# Supplementary Note: Sequential mutations in a minibinder against a DUF3617 family protein

The target was a DUF3617 family protein from *Bosea* sp. Root381; the sequence used may be one domain of it.

Target sequence: MRALVVAALAAVSATSADALELIGQAGVLGEWELTGNLAATGARQEFGGPIVLKHTGICSADGPETRAGEIRLQLLGTSRVRATLTIDGTACTFRGRKSDAYVGMMSCYDRRDAPLRFWIK

Starting binder sequence: SNGAWPLVMQGLDKLPPERQKRRLRNHYRYYERFARKYRGRDALKYFAAQESADEIRRRYREKFGEEIQ

This is the structural model for those sequences.
Amino acid sequence: MRALVVAALAAVSATSADALELIGQAGVLGEWELTGNLAATGARQEFGGPIVLKHTGICSADGPETRAGEIRLQLLGTSRVRATLTIDGTACTFRGRKSDAYVGMMSCYDRRDAPLRFWIK
Amino acid sequence: SNGAWPLVMQGLDKLPPERQKRRLRNHYRYYERFARKYRGRDALKYFAAQESADEIRRRYREKFGEEIQ
């Protein structure tokens, strides 16, 4: 038994703390399921982590239609929110408001807006 | 405009042409099916789905020079 294994345990402990689950929908018809796992970034009122978008109505020979990405969410005061997202390498921004849910619009570089609605628990 | 969702088109160029066509056809058929389901039942959903299908048809024609099926 080697004492040098102890360092790996500390890294594992850090990765398991304070994860927040993100669940929501995207698209004018709510056709994309949004999921993610967020953690505090260290900056005040800022959370970030990986996200996945899955189309609820498409299953092809290649499997479900999905997009992978990440989000960085910033709470701006009591009710306003802003986020940056990278989805399959495309930069997008989100602006919205928080009440029971986070609701707003996501814009990507092709200038198409998509409604986004999600919860963090 | 309420055209095709950016997520339909996102990352499309990274796929081989046959896969690009299949992705667009799959989404086109989804929105067409959605529109048929809500015709006469929910006008806003019907028109939003039709607008999405029409945008996909337009981009398919622009990109491949053929009509989507």

All structures and binding outcomes described here were computed by a structure prediction model, and none was measured in an experiment.

## 1. V8I

The first mutant carried V8I in helix 1 of the starting design, which served as the first template. V8 sat at the edge of the interface, making only slight contact with the target's W32 and R67, both on strands. Adding V8I to the binder was predicted to make binding tighter, and the mutant became the new template. I8 now formed a hydrogen bond from its backbone to R67. Next to it, L7 gained contacts with the target's A26 and A114, while P6 lost its contact with C108. Isoleucine is slightly larger than valine and equally nonpolar, so the likely reason is a somewhat better-filled helix 1 contact; the new hydrogen bond does not involve the side chain itself.

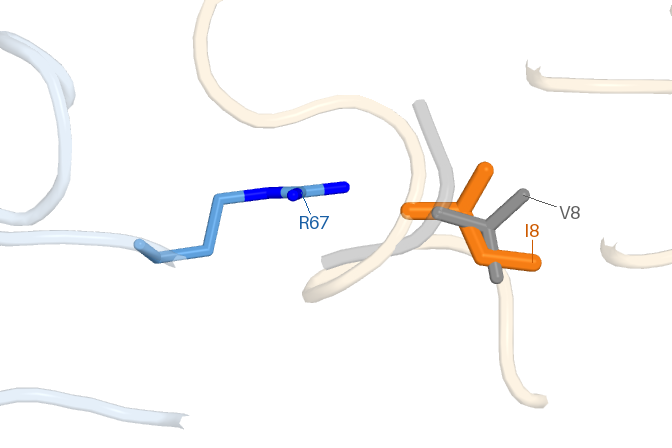
V8I in close-up, with the old side chain in gray, the new one in orange and the target's R67 in blue. Dashes in these pictures mark polar contacts in a single prediction; the text counts only contacts that most of the models share.

## 2. P6Y and S52I

This mutant combined P6Y in helix 1 with S52I in helix 3. P6 rested against the target's strand residues R112 and D113, and S52 made marginal contact with the loop residue V28. Per the model, P6Y and S52I together appeared to boost binding, and both were carried into the template. Y6 now lay against C108, and I52 came close to E31 without settling firmly on it. Elsewhere, L7 exchanged A26, M106 and A114 for I87, Y31 gained a hydrogen bond to H55, and K45 reached L29. The larger contact change was at position 6, where tyrosine offers an aromatic surface that proline lacks. This may explain the gain, but the two mutations were not separated.

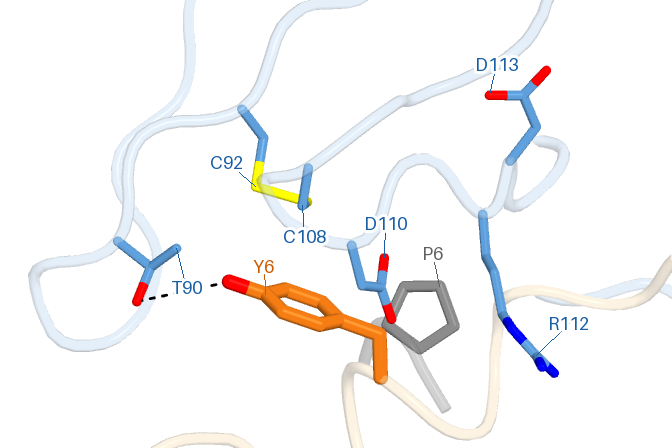
P6Y in close-up, with the target's T90, C92, C108, D110, R112 and D113.

## 3. L7V and Q10N

L7V in helix 1 and Q10N in the loop that follows were introduced together. L7 was buried against the target's W32 and I87, and its backbone was hydrogen-bonded to R67. The Q10 side chain hydrogen-bonded to T90 and to the backbone of I87. Binding to the target under this pair was predicted to be impaired, and the template stayed as it was. V7 kept W32 and the backbone bond to R67 but lost I87. N10 touched I87 and T90 without the former side-chain hydrogen bonds, bonding to R67 through its backbone instead. Y6 moved from C108 to Y109 and D113, and K14 gained a hydrogen bond to the backbone of D88. Both new side chains are shorter than the old ones, which plausibly cost contact, though the share of each is unknown.

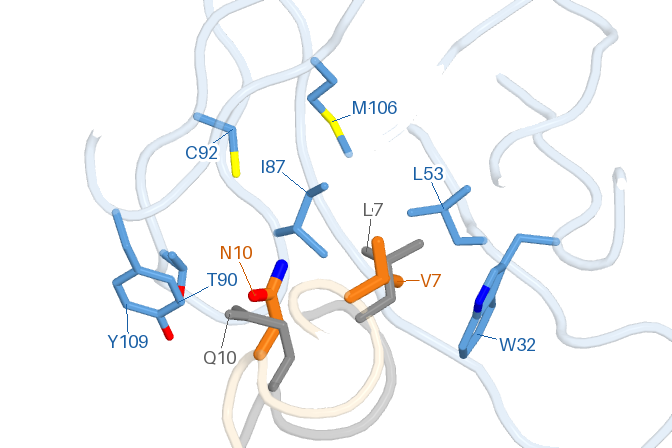
Q10N and L7V in close-up, with the target's W32, L53, I87, T90, C92, M106 and Y109.

## 4. L7I and I52L

The next mutant paired L7I in helix 1 with I52L in helix 3. In the template, L7 contacted W32 and I87 and held R67 through its backbone, while I52 lay loosely near E31. Adding L7I and I52L to the binder was predicted to make binding no different, and the template was retained. I7 kept W32 and the backbone bond to R67, and replaced I87 with L53 and M106. L52 stayed as loosely placed near E31 as I52 had been. Leucine and isoleucine are isomers of equal size and similar hydrophobicity, which probably accounts for the small effect at both positions.

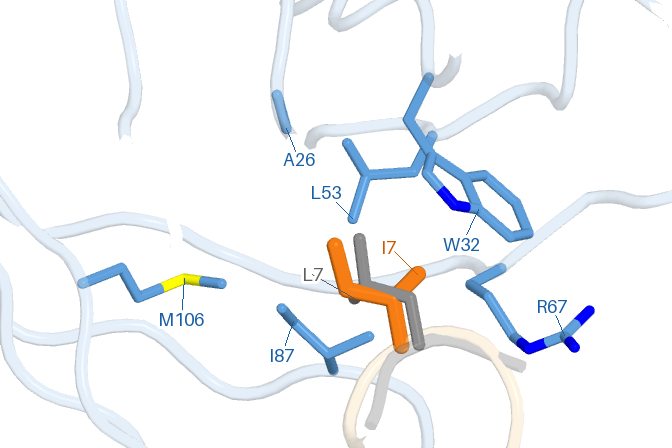
L7I in close-up, with the target's A26, W32, L53, R67, I87 and M106.

## 5. A4K and R22K

A4K, at the start of helix 1, was combined with R22K in helix 2. A4 lightly brushed the target's G27, E31, W32 and A114, whereas R22 formed a salt bridge with D62 in a target loop. Per the model, A4K with R22K appeared to compromise binding, and neither mutation was kept. K22 preserved the salt bridge to D62, as expected from its matching positive charge. K4 lay against V28, and Q10 gained contact with I87. A charged lysine beside a nonpolar valine is a poor chemical match, so A4K is the more likely source of the loss, although the pair was never split.

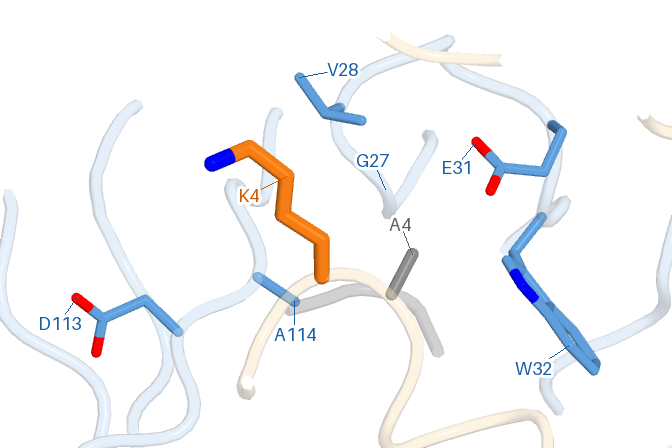
A4K in close-up, with the target's G27, V28, E31, W32, D113 and A114.

## 6. Q10K and I52F

Here Q10K in the loop after helix 1 was tested with I52F in helix 3. Q10 again supplied side-chain hydrogen bonds to T90 and to the backbone of I87, and I52 sat loosely by E31. Binding to the target under Q10K and I52F was predicted to be impaired, so the template did not change. K10 kept its bond to T90 but turned from the backbone of I87 to that of D88, whose side chain it also touched. Y6 took up contact and a hydrogen bond with I87. F52 merely grazed V28 and E31. With the hydrogen bonds largely replaced and an opposite charge nearby, the contacts do not explain the loss.

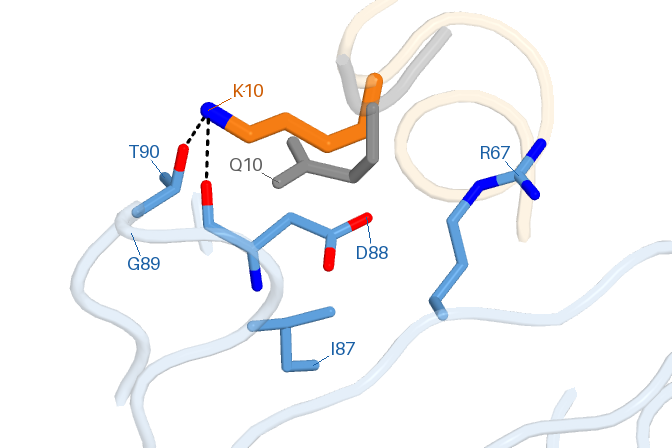
Q10K in close-up, with the target's R67, I87, D88, G89 and T90.

## 7. Y31L and F34L

Two aromatic residues in helix 2 were changed at once, by Y31L and F34L. Y31 touched the target's loop residues L29 and E31 and hydrogen-bonded to E31 and H55; F34 rested on L29. Adding Y31L and F34L to the binder was predicted to make binding weaker, and the template was retained. L31 kept only a faint contact with L29 and lost both hydrogen bonds, whereas L34 still covered L29. Leucine has neither the ring nor the hydroxyl of tyrosine, so the loss probably arose mainly at position 31, but this mutant alone cannot show which feature mattered.

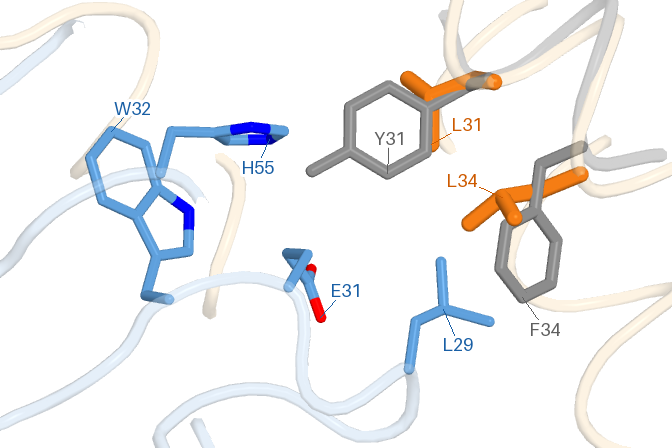
Y31L and F34L in close-up, with the target's L29, E31, W32 and H55.

## 8. Y31F and F34A

The same two positions were then changed to Y31F and F34A. The template contacts were those just described: Y31 on L29 and E31 with hydrogen bonds to E31 and H55, and F34 on L29. Per the model, Y31F with F34A appeared to be neutral, and the template stayed in place. F31 remained against L29 and E31 without the hydrogen bonds. A34 made only a slight contact with L29, while A48 in helix 3 moved onto V28. Set beside the previous mutant, this suggests that the aromatic ring at position 31 matters more than its hydroxyl, with the caution that position 34 also differed.

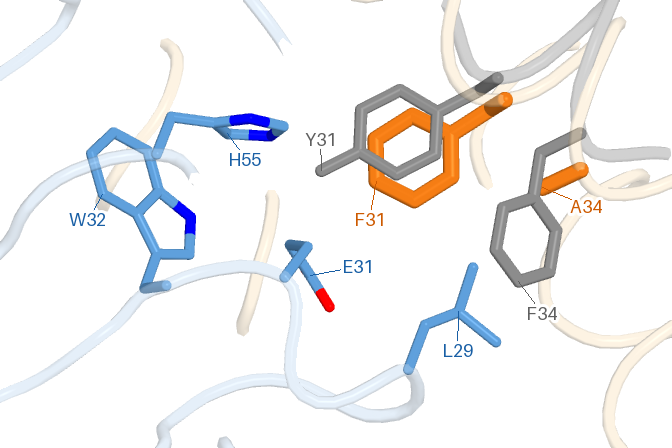
Y31F and F34A in close-up, with the target's L29, E31, W32 and H55.

## 9. Y6H and I52Y

This mutant joined Y6H in helix 1 to I52Y in helix 3. Y6 lay against the target's C108, and I52 was loosely placed near E31. Binding to the target under Y6H and I52Y was predicted to be impaired, and the template was left unchanged. H6 actually touched more residues than before, namely T90, C108 and Y109, and Q10 gained a hydrogen bond to the backbone of D88. Y52 only skimmed L29 and E31. The contacts therefore do not account for the weaker prediction. Histidine is smaller and more polar than tyrosine, which may matter here, but I52Y could equally be responsible.

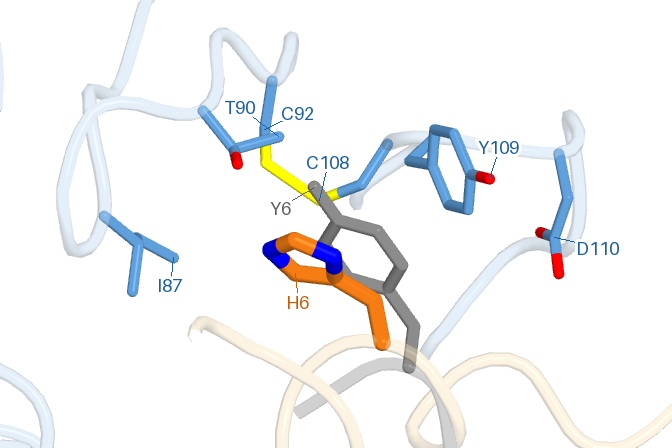
Y6H in close-up, with the target's I87, T90, C92, C108, Y109 and D110.

## 10. A48S and I52L

Two helix 3 mutations, A48S and I52L, were made together. A48 came close to the target's V28 and L29 without firm contact, and I52 was similarly loose near E31. Adding A48S and I52L to the binder was predicted to make binding no different, so the template was kept. S48 and L52 reproduced the light contacts of the residues they replaced, and Y6 additionally reached Y109. Serine is nearly as small as alanine, and leucine matches isoleucine in size, which fits the absence of any clear effect.

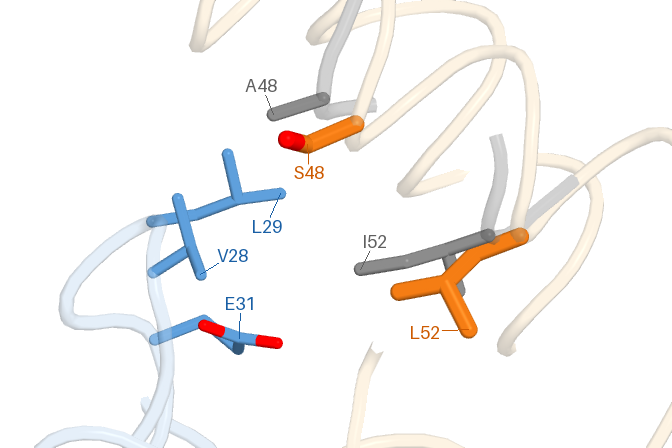
A48S and I52L in close-up, with the target's V28, L29 and E31.

## 11. E55L

E55L was tested alone, in helix 3. E55 formed a salt bridge with R112, a strand residue of the target. Per the model, E55L appeared to be neutral, and the template was retained. L55 made only slight contact with R112, and the salt bridge was gone. An exposed salt bridge often contributes little, because both charges must give up water to form it; that may be the case here.

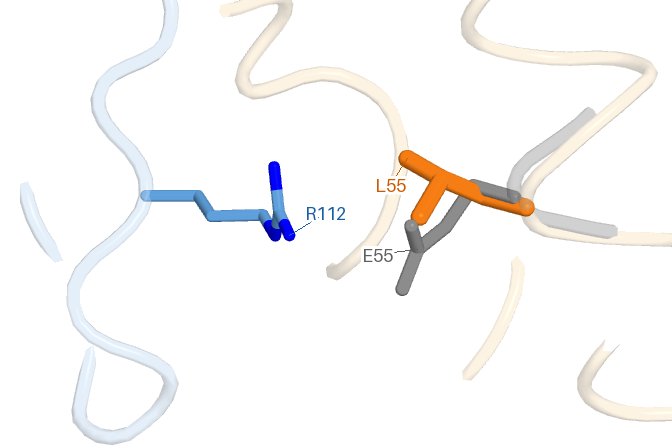
E55L in close-up, with the target's R112.

## 12. F34Q and E55L

E55L was tried again, this time with F34Q in helix 2. F34 lay on L29 of the target, and E55 held its salt bridge with R112. Binding to the target under F34Q and E55L was predicted to be improved, and both mutations entered the template. Q34 kept its contact with L29, and L55 again only brushed R112. Y6 gained Y109, Y38 reached L29, and L44 settled on V28. Because E55L alone had made no clear difference, F34Q probably supplied the gain, alone or in concert with E55L. Glutamine may suit a partly exposed site, since it can cover L29 while its polar end faces water.

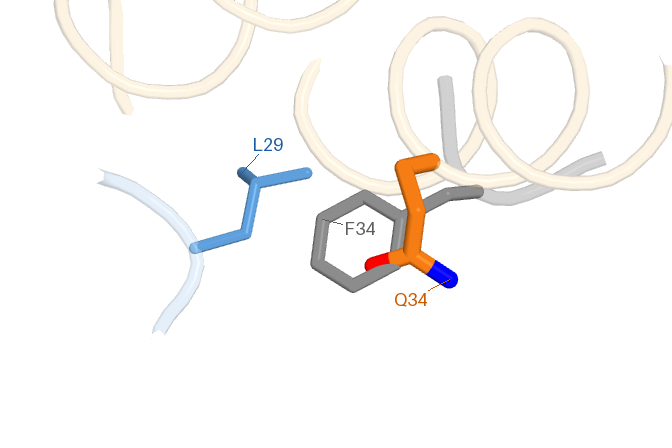
F34Q in close-up, with the target's L29.

## 13. E32R

E32R reversed a charge in helix 2. E32 had no steady contact with the target. Adding E32R to the binder was predicted to make binding no different, and the template was unchanged. R32 found no steady partner either. A side chain away from the interface would be expected to have little influence, even when its charge is inverted.

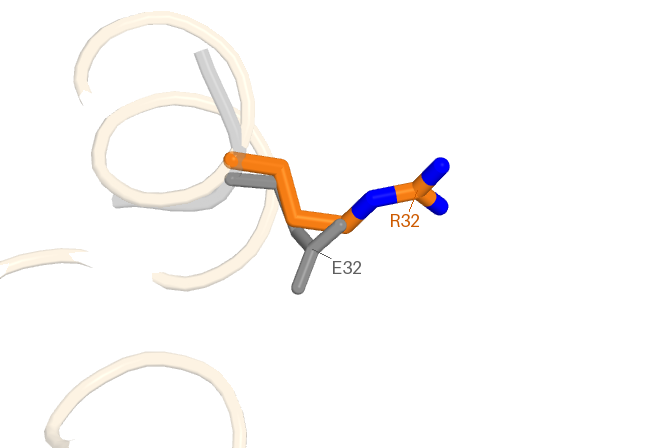
E32R in close-up, with no target residue near enough to be drawn.

## 14. Q10N and Y30M

Q10N returned, now with Y30M in helix 2. Q10 touched the target's D88 and T90 and hydrogen-bonded to T90. Y30 lay across E31, H55, G57 and I58, a patch formed mostly by loops. Per the model, Q10N with Y30M appeared to compromise binding severely, and the template was retained. N10 exchanged its previous contacts for a hydrogen bond to the backbone of I87. M30 held H55, G57 and I58 but lost E31. Methionine is nonpolar but lacks an aromatic ring, which is a plausible reason for the large drop, though Q10N may have added to it.

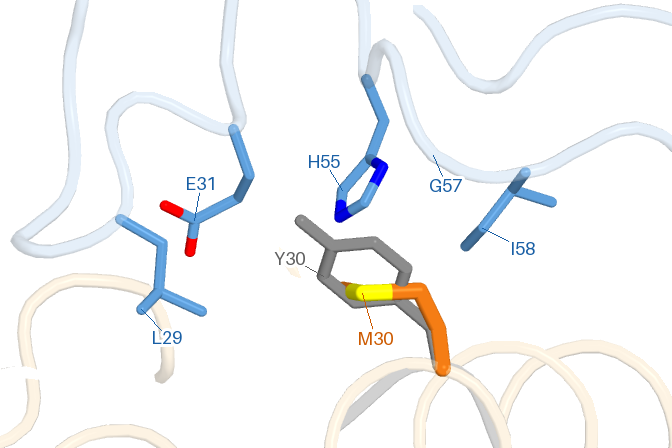
Y30M in close-up, with the target's L29, E31, H55, G57 and I58.

## 15. W5I and H27A

W5I in helix 1 was combined with H27A in helix 2. W5 lay on the target's R112, while H27 touched W32, H55, I58 and E65 and hydrogen-bonded to E65. Binding to the target under W5I and H27A was predicted to be impaired, and the template stayed. I5 barely met R112, and A27 retained only a faint contact with I58. I8 moved onto W32 and R23 onto E65, while Y6 lost C108. Two ring-bearing side chains had been replaced by smaller aliphatic ones, and the lost contact area probably explains the result. H27A removed more contacts, but the two effects were not separated.

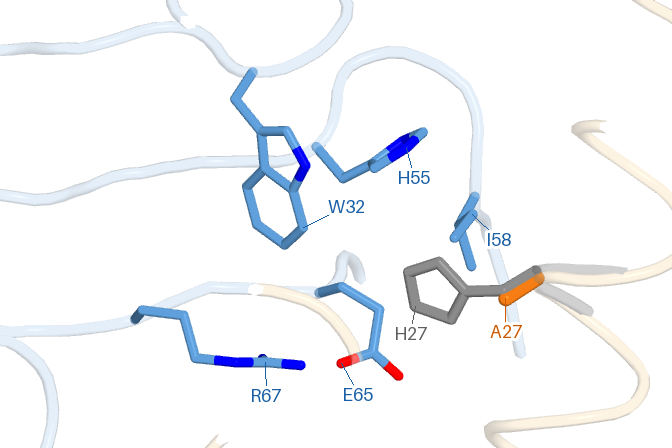
H27A in close-up, with the target's W32, H55, I58, E65 and R67.

## 16. Q10S and R22E

The last mutant paired Q10S with R22E. Q10 touched D88 and T90, with a hydrogen bond to T90, and R22 formed a salt bridge with D62. Adding Q10S and R22E to the binder was predicted to make binding no different, and the template was not replaced. S10 hydrogen-bonded to the backbone of I87, while E22 had no steady target contact, as might be expected of a negative charge facing D62. R19 also pairs with D62 in the template, which may be why the loss of R22 was tolerated.

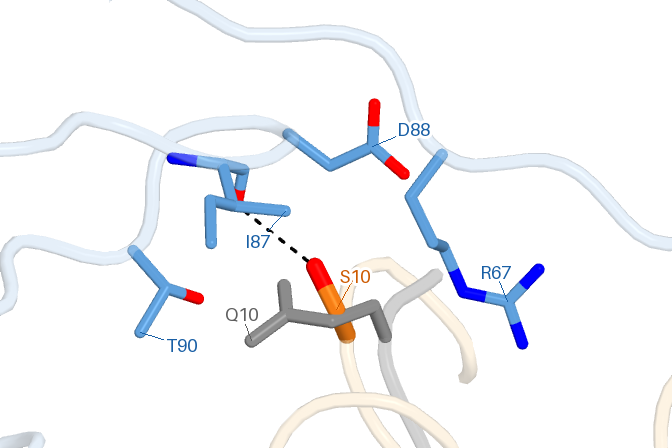
Q10S in close-up, with the target's R67, I87, D88 and T90.

## Final design and what this target wants from a binder

The best design was the template established by F34Q and E55L. It differs from the start by P6Y, V8I, F34Q, S52I and E55L, and was predicted to bind far better.

Final binder sequence: SNGAWYLIMQGLDKLPPERQKRRLRNHYRYYERQARKYRGRDALKYFAAQEIADLIRRRYREKFGEEIQ

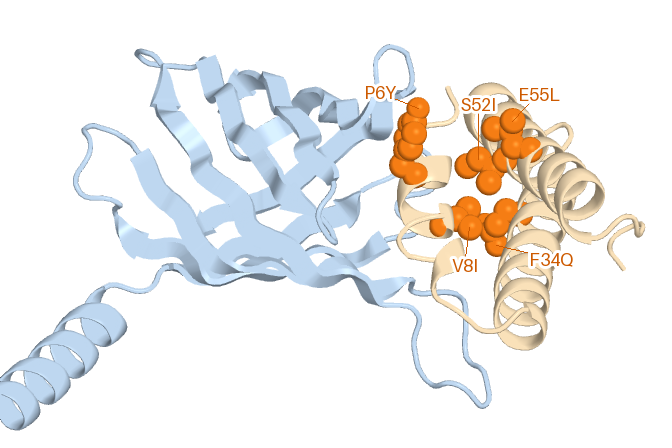
The whole final complex, with the target in pale blue, the binder in pale orange and the side chains that differ from the start as orange spheres.

The predictions favor a helix 1 that presents nonpolar and aromatic side chains to the target's strands. Position 7 wants a branched aliphatic residue of leucine's size, against W32 and I87; isoleucine was tolerated, while valine appeared only in a weaker pair. Isoleucine suits position 8. Tyrosine is favored at position 6, near C108, Y109 and R112, and tryptophan at position 5 is best kept, though neither was isolated.

In helix 2, the predictions favor keeping Y30 and H27 over the patch around H55 and I58, and an aromatic residue at position 31 beside L29 and E31. Phenylalanine seemed sufficient there, whereas leucine did not. Glutamine looks best at position 34. R19 and R23 complement the acidic D62 and E65, but R22 appears dispensable.

Other positions are more forgiving. Position 10 accepted serine, while asparagine and lysine appeared only in weaker pairs. Position 48 accepts alanine or serine, and position 55 does not need its charge. Position 52 is best kept aliphatic, since phenylalanine and tyrosine occurred only in weaker mutants. The predictions advise against trimming the aromatic residues of helices 1 and 2, and, less certainly, against placing lysine at position 4.